# Shaping a minibinder against ribosomal protein uS8

The starting design is a helical minibinder of 67 residues that sits against the strands of its target, small ribosomal subunit protein uS8 from the Parcubacteria group. All structures and binding outcomes here come from computation, with nothing measured at the bench.

Target sequence: MVTTDPIADMLVRIRNAGSAGKPVAYVPYSDLKLRIAHALKNEGFIASVERKTLKGKTTERMIAIGVQYDAPLQTGGPRKPRIRGAERVSRPSRRLYAGTKDIRPVHEGHGIMLLSTPKGIMTGDAARKEHVGGEIICRIW

Starting binder: EEEITTKDELVYFLLDEVGYRYGLDPDEKTARRIVSRYESLSDYEEILEEIVEEAKKEEEERRKLNQ

Predicted complex (target, then binder):
């Protein structure tokens, strides 16, 4: 199966897993996905990031992304996924970049922007502190 | 890098694998039922095949209902 935007696919699968109440989402491994997932974990948007495989299958590698939930609003009610929304910004067909001055708060500071910079994958806040711009990967709230 | 060690993990792994590899949308309850019938996780290739076949049946039935 050929995916035209693997990062958009990963974000959609995390949201769908959360909407379905699943504890985990599995996506095909890539170094870029792993780095993005670690950034999401460090910011508290997902619970865990692990590389997983099946016994005896050295060519089938997946990333296990633990879905993060907030406590339900009512006792016994459905859990709310920590990720409320995700927007894929830069796409393979049209890449979008931001300089330091273009880095803005997401959802009034309740979300994050992830950038791919010369210094690595980082949040918009971190990029501003490091005085670097980069490709805007996504916005998460 | 860790190996899958529980049936619960295997269910979610295989659901997503079937989606990625075959473009199918298997039912979680059906997949869980199939996994539960095997004693060993090392039978995952047989389990995967069974989930794929059941997902194909489900898709065919939906197609018939839309006729």
């Amino acid at each position: 199966m050929v995916t035209t935007d693997p990062i958009a696919d990963m974000l959609v699968r995390i949201r769908n897993a959360g909407s379905a109440g699943k504890p985990v989402a599995y996506v095909p491994y890539s170094d870029l996905k792993l780095r993005i997932a670690h950034a999401l974990k460090n910011e508290g948007f997902i619970a865990s990031v692990e590389r997983k495989t099946l016994k005896g299958k050295t060519t089938e590698r997946m990333i296990a992304i633990g879905v993060q939930y907030d406590a339900p609003l009512q006792t016994g009610g459905p859990r709310k996924p920590r990720i409320r929304g995700a927007e894929r910004v830069s796409r393979p067909s049209r890449r979008l970049y931001a300089g330091t001055k273009d880095i803005r708060p997401v959802h009034e500071g309740h979300g994050i922007m992830l950038l791919s910079t010369p210094k690595g994958i980082m949040t918009g806040d971190a990029a501003r502190k490091e005085h670097v711009g980069g490709e805007i990967i996504c916005r998460i709230w | 890098e860790e190996e899958i060690t529980t049936k619960d993990e295997l269910v979610y792994f295989l659901l997503d694998e079937v989606g990625y590899r075959y473009g199918l949308d298997p039912d979680e309850k059906t997949a869980r039922r199939i996994v539960s019938r095997y004693e060993s996780l090392s039978d995952y290739e047989e389990i995967l095949e069974e989930i794929v076949e059941e997902a194909k049946k489900e898709e065919e039935e939906r197609r018939k209902l839309n006729q």

The binder's opening loop runs alongside a target strand, with E2 and I4 making backbone hydrogen bonds to the stretch from target R51 to T53. In the binder's first helix, Y12, F13 and D16 gather around target Y26, E9 forms a salt bridge with target K52, and Y20 reaches target R13 and P28. From the third helix, Y44 and E45 meet the target between L54 and K57.

Every change is made in the binder. Each mutant is built from and compared with the current lead, the best design so far, beginning with the starting design.

## L10R+Y12F

What happens when L10, which grazes target L54, becomes arginine, and Y12, lying against target K22, P23, V24 and Y26, becomes phenylalanine?

Predicted affinity is far lower, and the binder cannot be placed reliably. A positive charge near a lysine-rich surface may be responsible, as may the missing tyrosine hydroxyl.

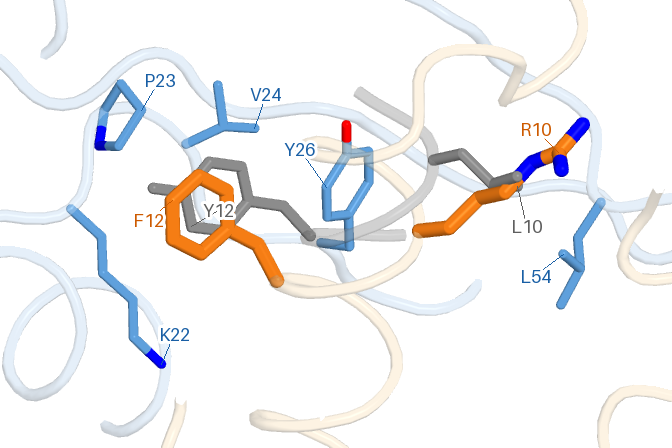
Y12F and L10R near target K22, P23, V24, Y26 and L54, with old side chains gray, new ones orange and target residues blue. Only one of the repeated predictions is pictured each time, with dashes for its possible hydrogen bonds; the text counts only contacts that most of the models share.

## I4L+E28W

Can leucine replace I4, nestled against target Y26, K52 and L54, while tryptophan replaces E28, which only brushes target K22?

The mutant comes out far behind in the prediction, with no dependable binding mode. Leucine branches differently from isoleucine and may fit less well, but the bulky tryptophan in the second helix could also be at fault.

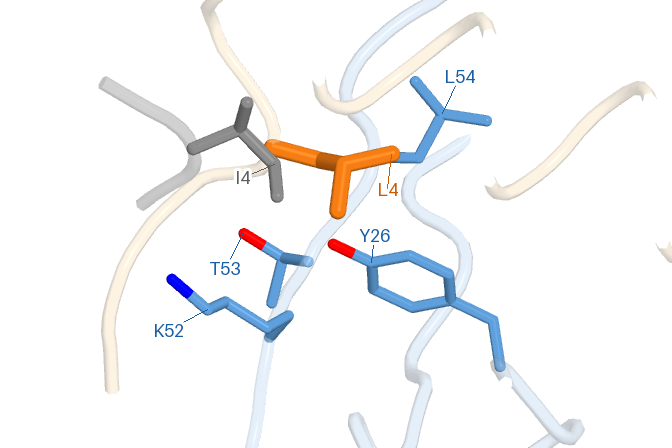
I4L beside target Y26, K52, T53 and L54.

## Y20I+Y44W

Binder Y20 hydrogen bonds to target D9 and R13 and rests on target V27 and P28, while binder Y44 lies along target L54, K55 and K57. What if they become isoleucine and tryptophan?

This is a far better predicted binder, and it becomes the current lead. I20 retains contact with target R13 and P28 without the hydrogen bonds. W44 covers target L54 and K57 and keeps a hydrogen bond to the target K55 backbone, although binder E45 loses its salt bridge to target K57. A compact nonpolar group may suit the proline, and a broader ring the leucine, but neither change can be credited alone.

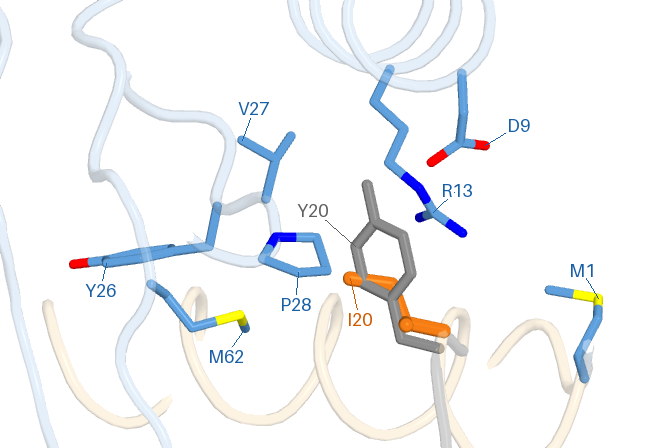
Y20I with target D9, R13, V27 and P28.

## F13V+G19F

F13 touches target Y26, K52, T53, L54 and M62, whereas G19 hardly reaches target R13. How does shrinking the first to valine and enlarging the second to phenylalanine turn out?

The pair is predicted to diminish binding sharply. V13 reaches only target Y26 and M62, and F19 settles against target V12 and R13. Added contact at the edge apparently cannot replace a ring at the center.

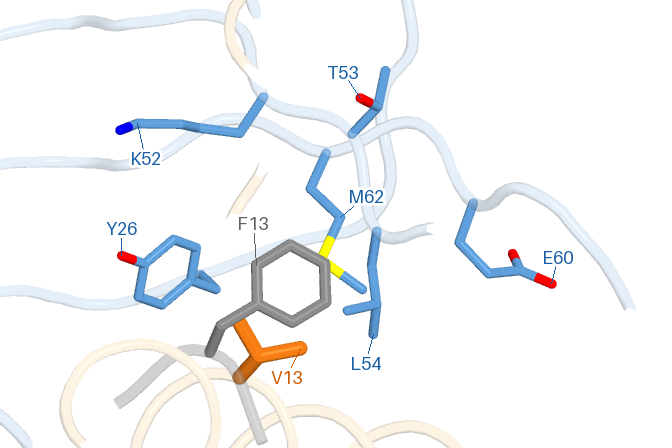
F13V amid target Y26, K52, L54 and M62.

## D16F+I20Y

What follows if D16, hydrogen bonded to the backbone of target Y26, becomes phenylalanine, and I20, against target R13 and P28, returns to tyrosine?

The result is a much poorer predicted binder whose position on the target is uncertain. Phenylalanine cannot make aspartate's hydrogen bond, a plausible cost on top of any from the tyrosine.

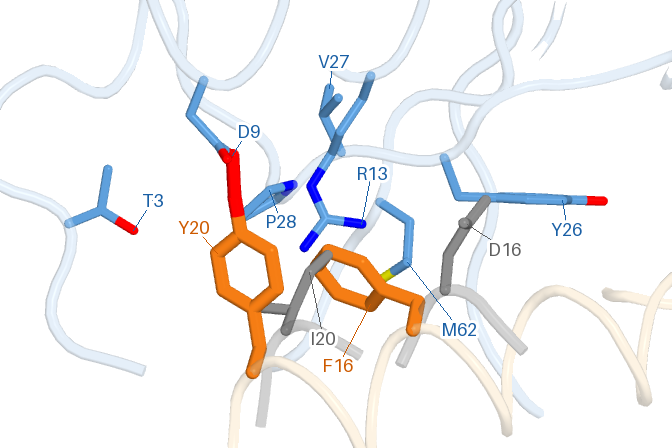
I20Y and D16F near target D9, R13, Y26 and P28.

## E1Q+E3S

Binder E1 forms a salt bridge with target R61, and E3 touches target K55 and the G56 backbone. How do neutral glutamine and serine compare?

They are expected to hurt greatly. Q1 stays against target R51 and T53 but loses R61, and S3 trades the old contacts for a hydrogen bond to target T53. Removing both acids probably weakens attraction to this basic stretch.

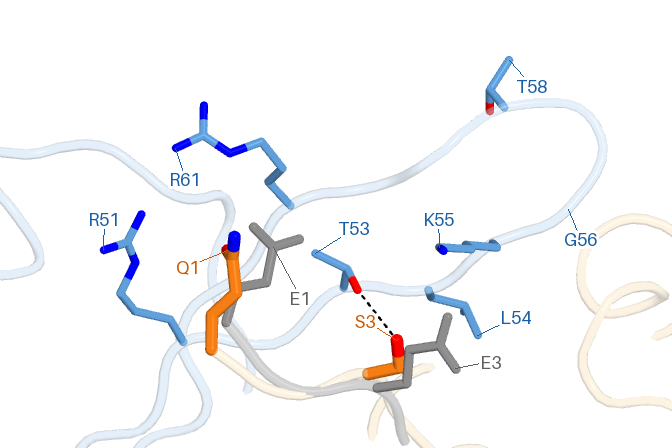
E1Q and E3S alongside target R51, T53, K55 and R61.

## E1Q+W44Y

Suppose E1, the partner of target R61, again becomes glutamine, while W44, on target L54 and K57, reverts to tyrosine. What then?

Predicted affinity is lower. Q1 still touches target R61 but has no salt bridge, and Y44 keeps the tryptophan's partners. The lost charge, the smaller ring or both could account for the drop.

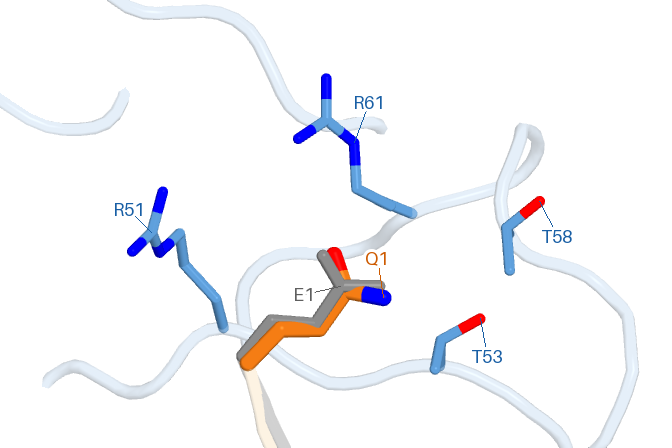
E1Q facing target R51, T53 and R61.

## E3D+I4M+I20L

What is the effect of conservative swaps at E3 (by target K55 and G56), I4 (on target Y26 and K52) and I20 (on target R13 and P28)?

The mutant comes out behind in the prediction. D3 forms a salt bridge with target K55, M4 exchanges target K52 for L54 and M62, and L20 keeps the same neighbors. These contacts look reasonable and do not explain the loss.

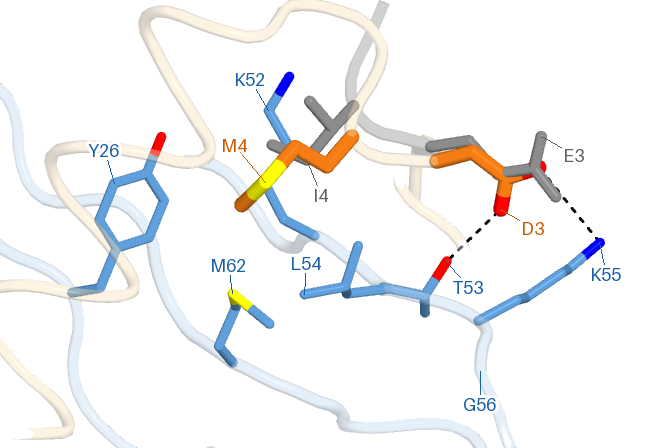
I4M and E3D with target Y26, T53, L54, K55 and M62.

## I4S+F13M

I4 and F13 both press against target Y26 and K52. How does the binder fare with serine and methionine there?

Its predicted affinity is much lower, and no trustworthy complex emerges. A small polar residue and a flexible chain probably leave this hydrophobic cluster poorly filled.

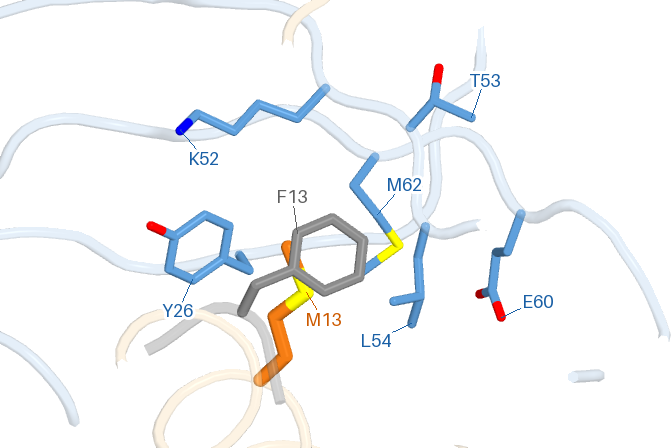
F13M among target Y26, K52, L54 and M62.

## E1D+E3F+E28N

What comes of replacing the glutamates that meet target R61, meet target K55 and skim target K22 with aspartate, phenylalanine and asparagine, respectively?

Together these changes are predicted to diminish binding severely. The binder's placement is too uncertain to show why, although the reduced negative charge could contribute.

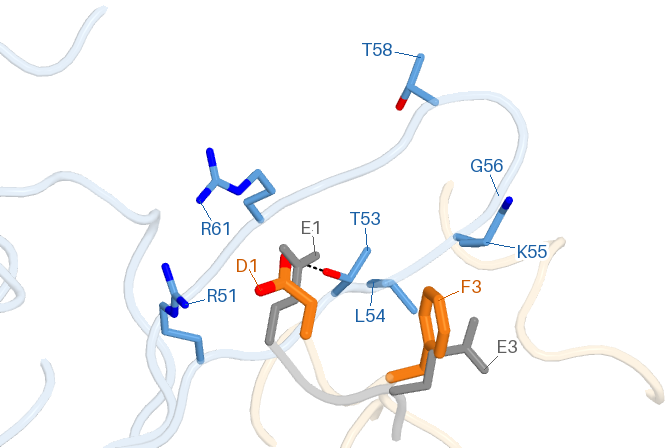
E1D and E3F near target R51, T53, K55 and R61.

## E2H+D16L

Binder E2 has a salt bridge to target K52 but sits near the like charge of target E50, and D16 bonds to the target Y26 backbone. What do histidine and leucine do in their places?

They make a far poorer predicted binder. H2 keeps the backbone pairing and touches target E50, without the salt bridge. L16 moves to target P28 and M62, and binder I4 loses target Y26 and K52. Giving up the aspartate's hydrogen bond may loosen the surrounding packing.

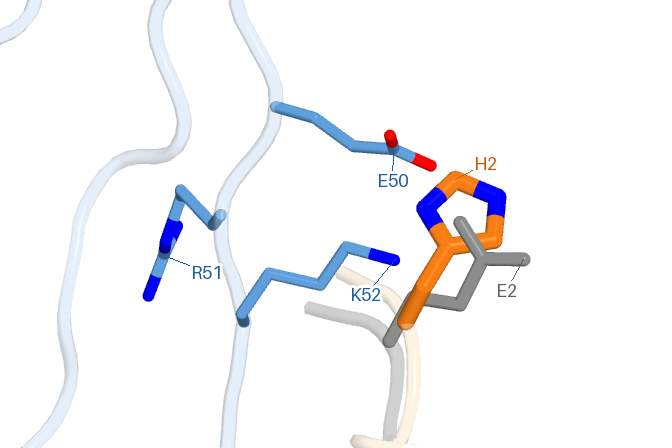
E2H next to target E50, R51 and K52.

## E2K+E3W+W44M

What if E2, between target E50 and K52, reverses its charge, E3 by target K55 becomes tryptophan, and W44 on target L54 and K57 becomes methionine?

The prediction puts this mutant far behind. K2 gains a salt bridge to target E50, and W3 lies along target T53 to K55. M44, however, touches only target L54 and lacks the tryptophan's hydrogen bond, a loss that may outweigh those gains.

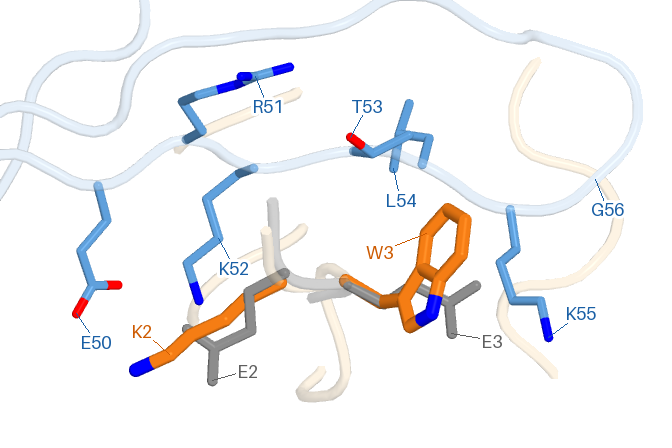
E2K and E3W along target E50, K52, T53 and K55.

## E2A+I20P

How does the design respond to alanine at E2, the partner of target K52, and proline at I20, beside target R13 and P28?

The combination is expected to hurt. A2 keeps only the backbone hydrogen bonds, and P20 no longer reaches target P28. Reduced side-chain contact is a likely cause, and proline may also strain the first helix.

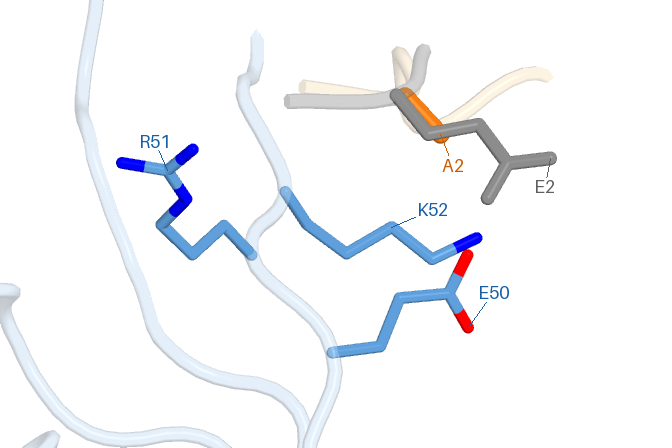
E2A opposite target E50, R51 and K52.

## E1K+F13V

What results from lysine at E1, which lies against target R51, T53 and R61, with valine at F13, in the patch around target Y26, L54 and M62?

Predicted affinity falls far lower. K1 leaves those partners for a backbone hydrogen bond to target K52, and binder E2 unpairs from target R51. V13 again reaches only target Y26 and M62. Repulsion from the arginines probably compounds the thinner packing.

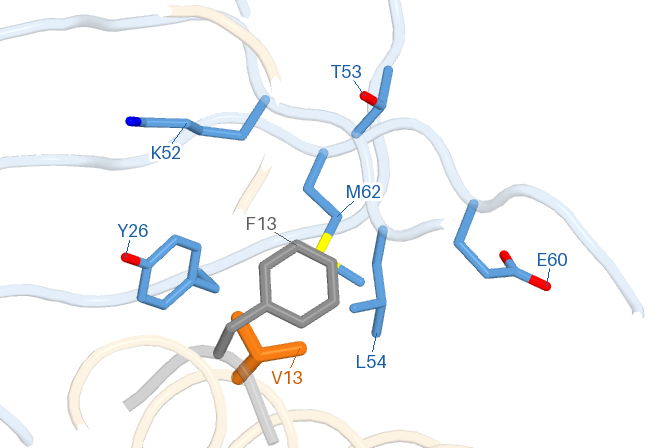
F13V with target Y26, L54, E60 and M62.

## E1D+L15M

What happens if E1, salt bridged to target R61, shortens to aspartate, and L15, with no consistent target contact, becomes methionine?

The pair is predicted to boost binding, and both changes join the current lead. D1 forms salt bridges with target R51 as well as R61, while M15 only grazes target K22. The shorter acid may sit better between the arginines, though a contribution from methionine cannot be excluded.

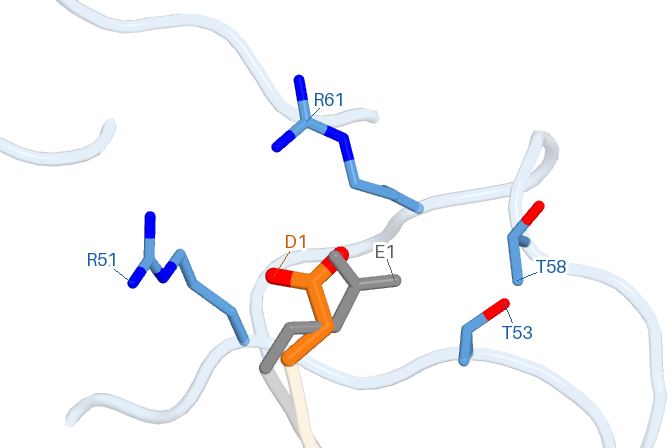
E1D near target R51, T53 and R61.

## D16E+W44Y

D16 bonds to the backbone of target Y26, and W44 to that of target K55. Can their chemical relatives glutamate and tyrosine stand in?

This mutant is a much poorer predicted binder, with no reliable placement. Tyrosine at 44 has allowed a defined complex in other designs, so suspicion falls partly on glutamate, which may be too long for the backbone hydrogen bond.

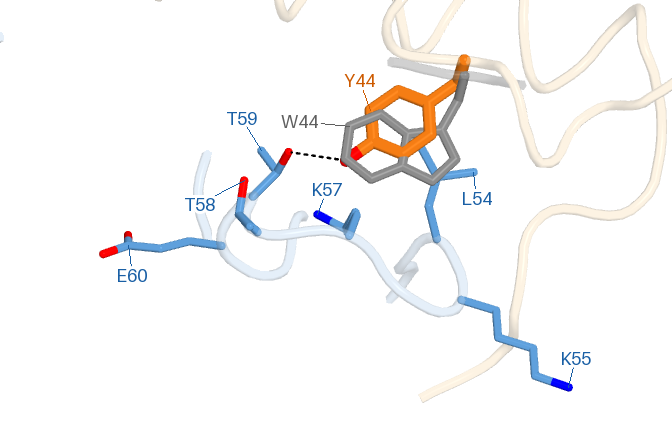
W44Y beside target L54, K55, K57 and T58.

## E3V+E17L+D27L

Binder E3 touches target K55 and G56, E17 touches target M62 near the like charge of target E60, and D27 has no lasting target contact. What if all three turn nonpolar?

Predicted affinity is higher, making this mutant the current lead. V3 keeps contact with target K55, L17 rests against target E60, and L27 stays off the interface. Binder D1 also gains a hydrogen bond to target T53. Relief of repulsion at target E60 is a plausible reason, but the changes are not tested separately.

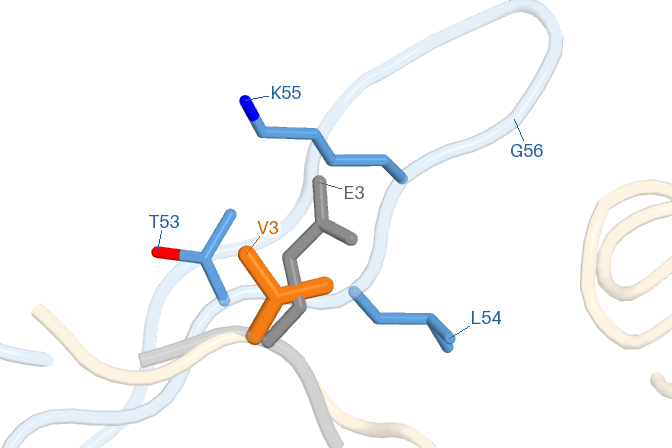
E3V by target T53, L54, K55 and G56.

## E2S+F13M+I20Y

How do serine for E2 (on target K52), methionine for F13 (on target Y26, L54, E60 and M62) and tyrosine for I20 (on target R13 and P28) perform together?

They come out behind in the prediction. S2 hydrogen bonds to target K52 and Y20 to target D9 and R13, but M13 loses target E60 and binder I4 loses target Y26. The added polar bonds seem not to repay the looser central packing.

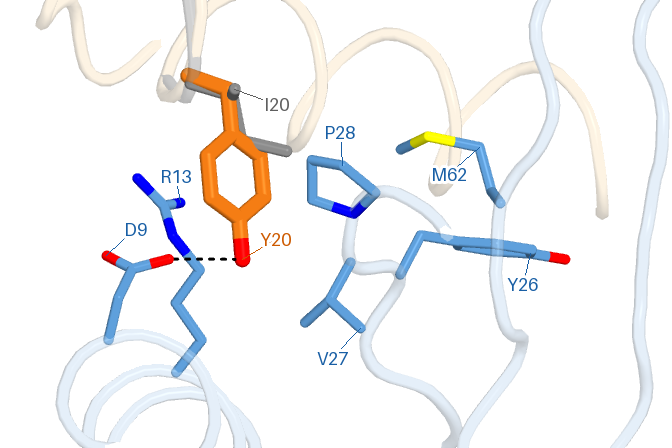
I20Y with target D9, R13, V27 and P28.

## Y20I+Y44W+E1D+L15M+E3V+E17L+D27L

Which design ranks highest overall?

The one carrying these seven changes does. It is a far better predicted binder than the starting design, and its interface is modelled with confidence.

Final binder: DEVITTKDELVYFLMDLVGIRYGLDPLEKTARRIVSRYESLSDWEEILEEIVEEAKKEEEERRKLNQ

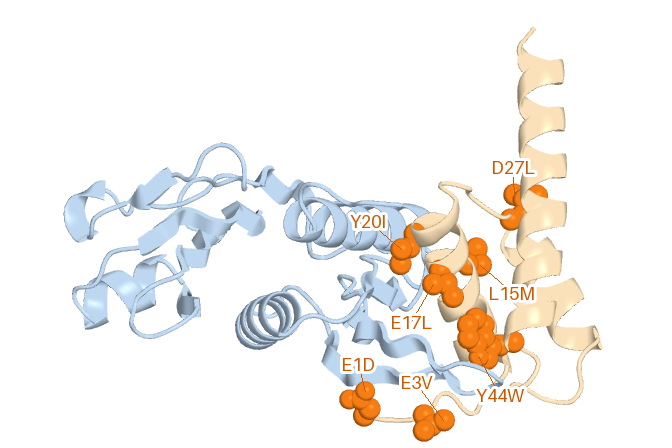
The whole final complex, with the target pale blue, the binder pale orange and side chains that differ from the start as orange spheres.

What does this target want from a binder?

The predictions favor a hydrophobic center on target Y26, L54 and M62, supplied by isoleucine at binder position 4, phenylalanine at 13 and tryptophan at 44, with Y12 alongside. They also favor hydrogen bonds to the target's backbone, from the opening loop to target R51 and T53 and from a short aspartate at 16 to target Y26.

Around that center, the preferred charge depends on the neighborhood. The top design places aspartate at 1 by target R51 and R61, acids at 2 and 9 by target K52, and uncharged leucine at 17 by target E60, which pairs with binder R21. Valine is accepted at 3, and isoleucine is favored at 20, against target R13 and P28.

Mutants that remove the ring at 13, replace I4 or D16, shrink W44, or put positive charge at 1, 2 or 10 all have lower predicted affinity, often despite new contacts elsewhere. Because every mutant combines changes, these preferences for single positions remain inferences.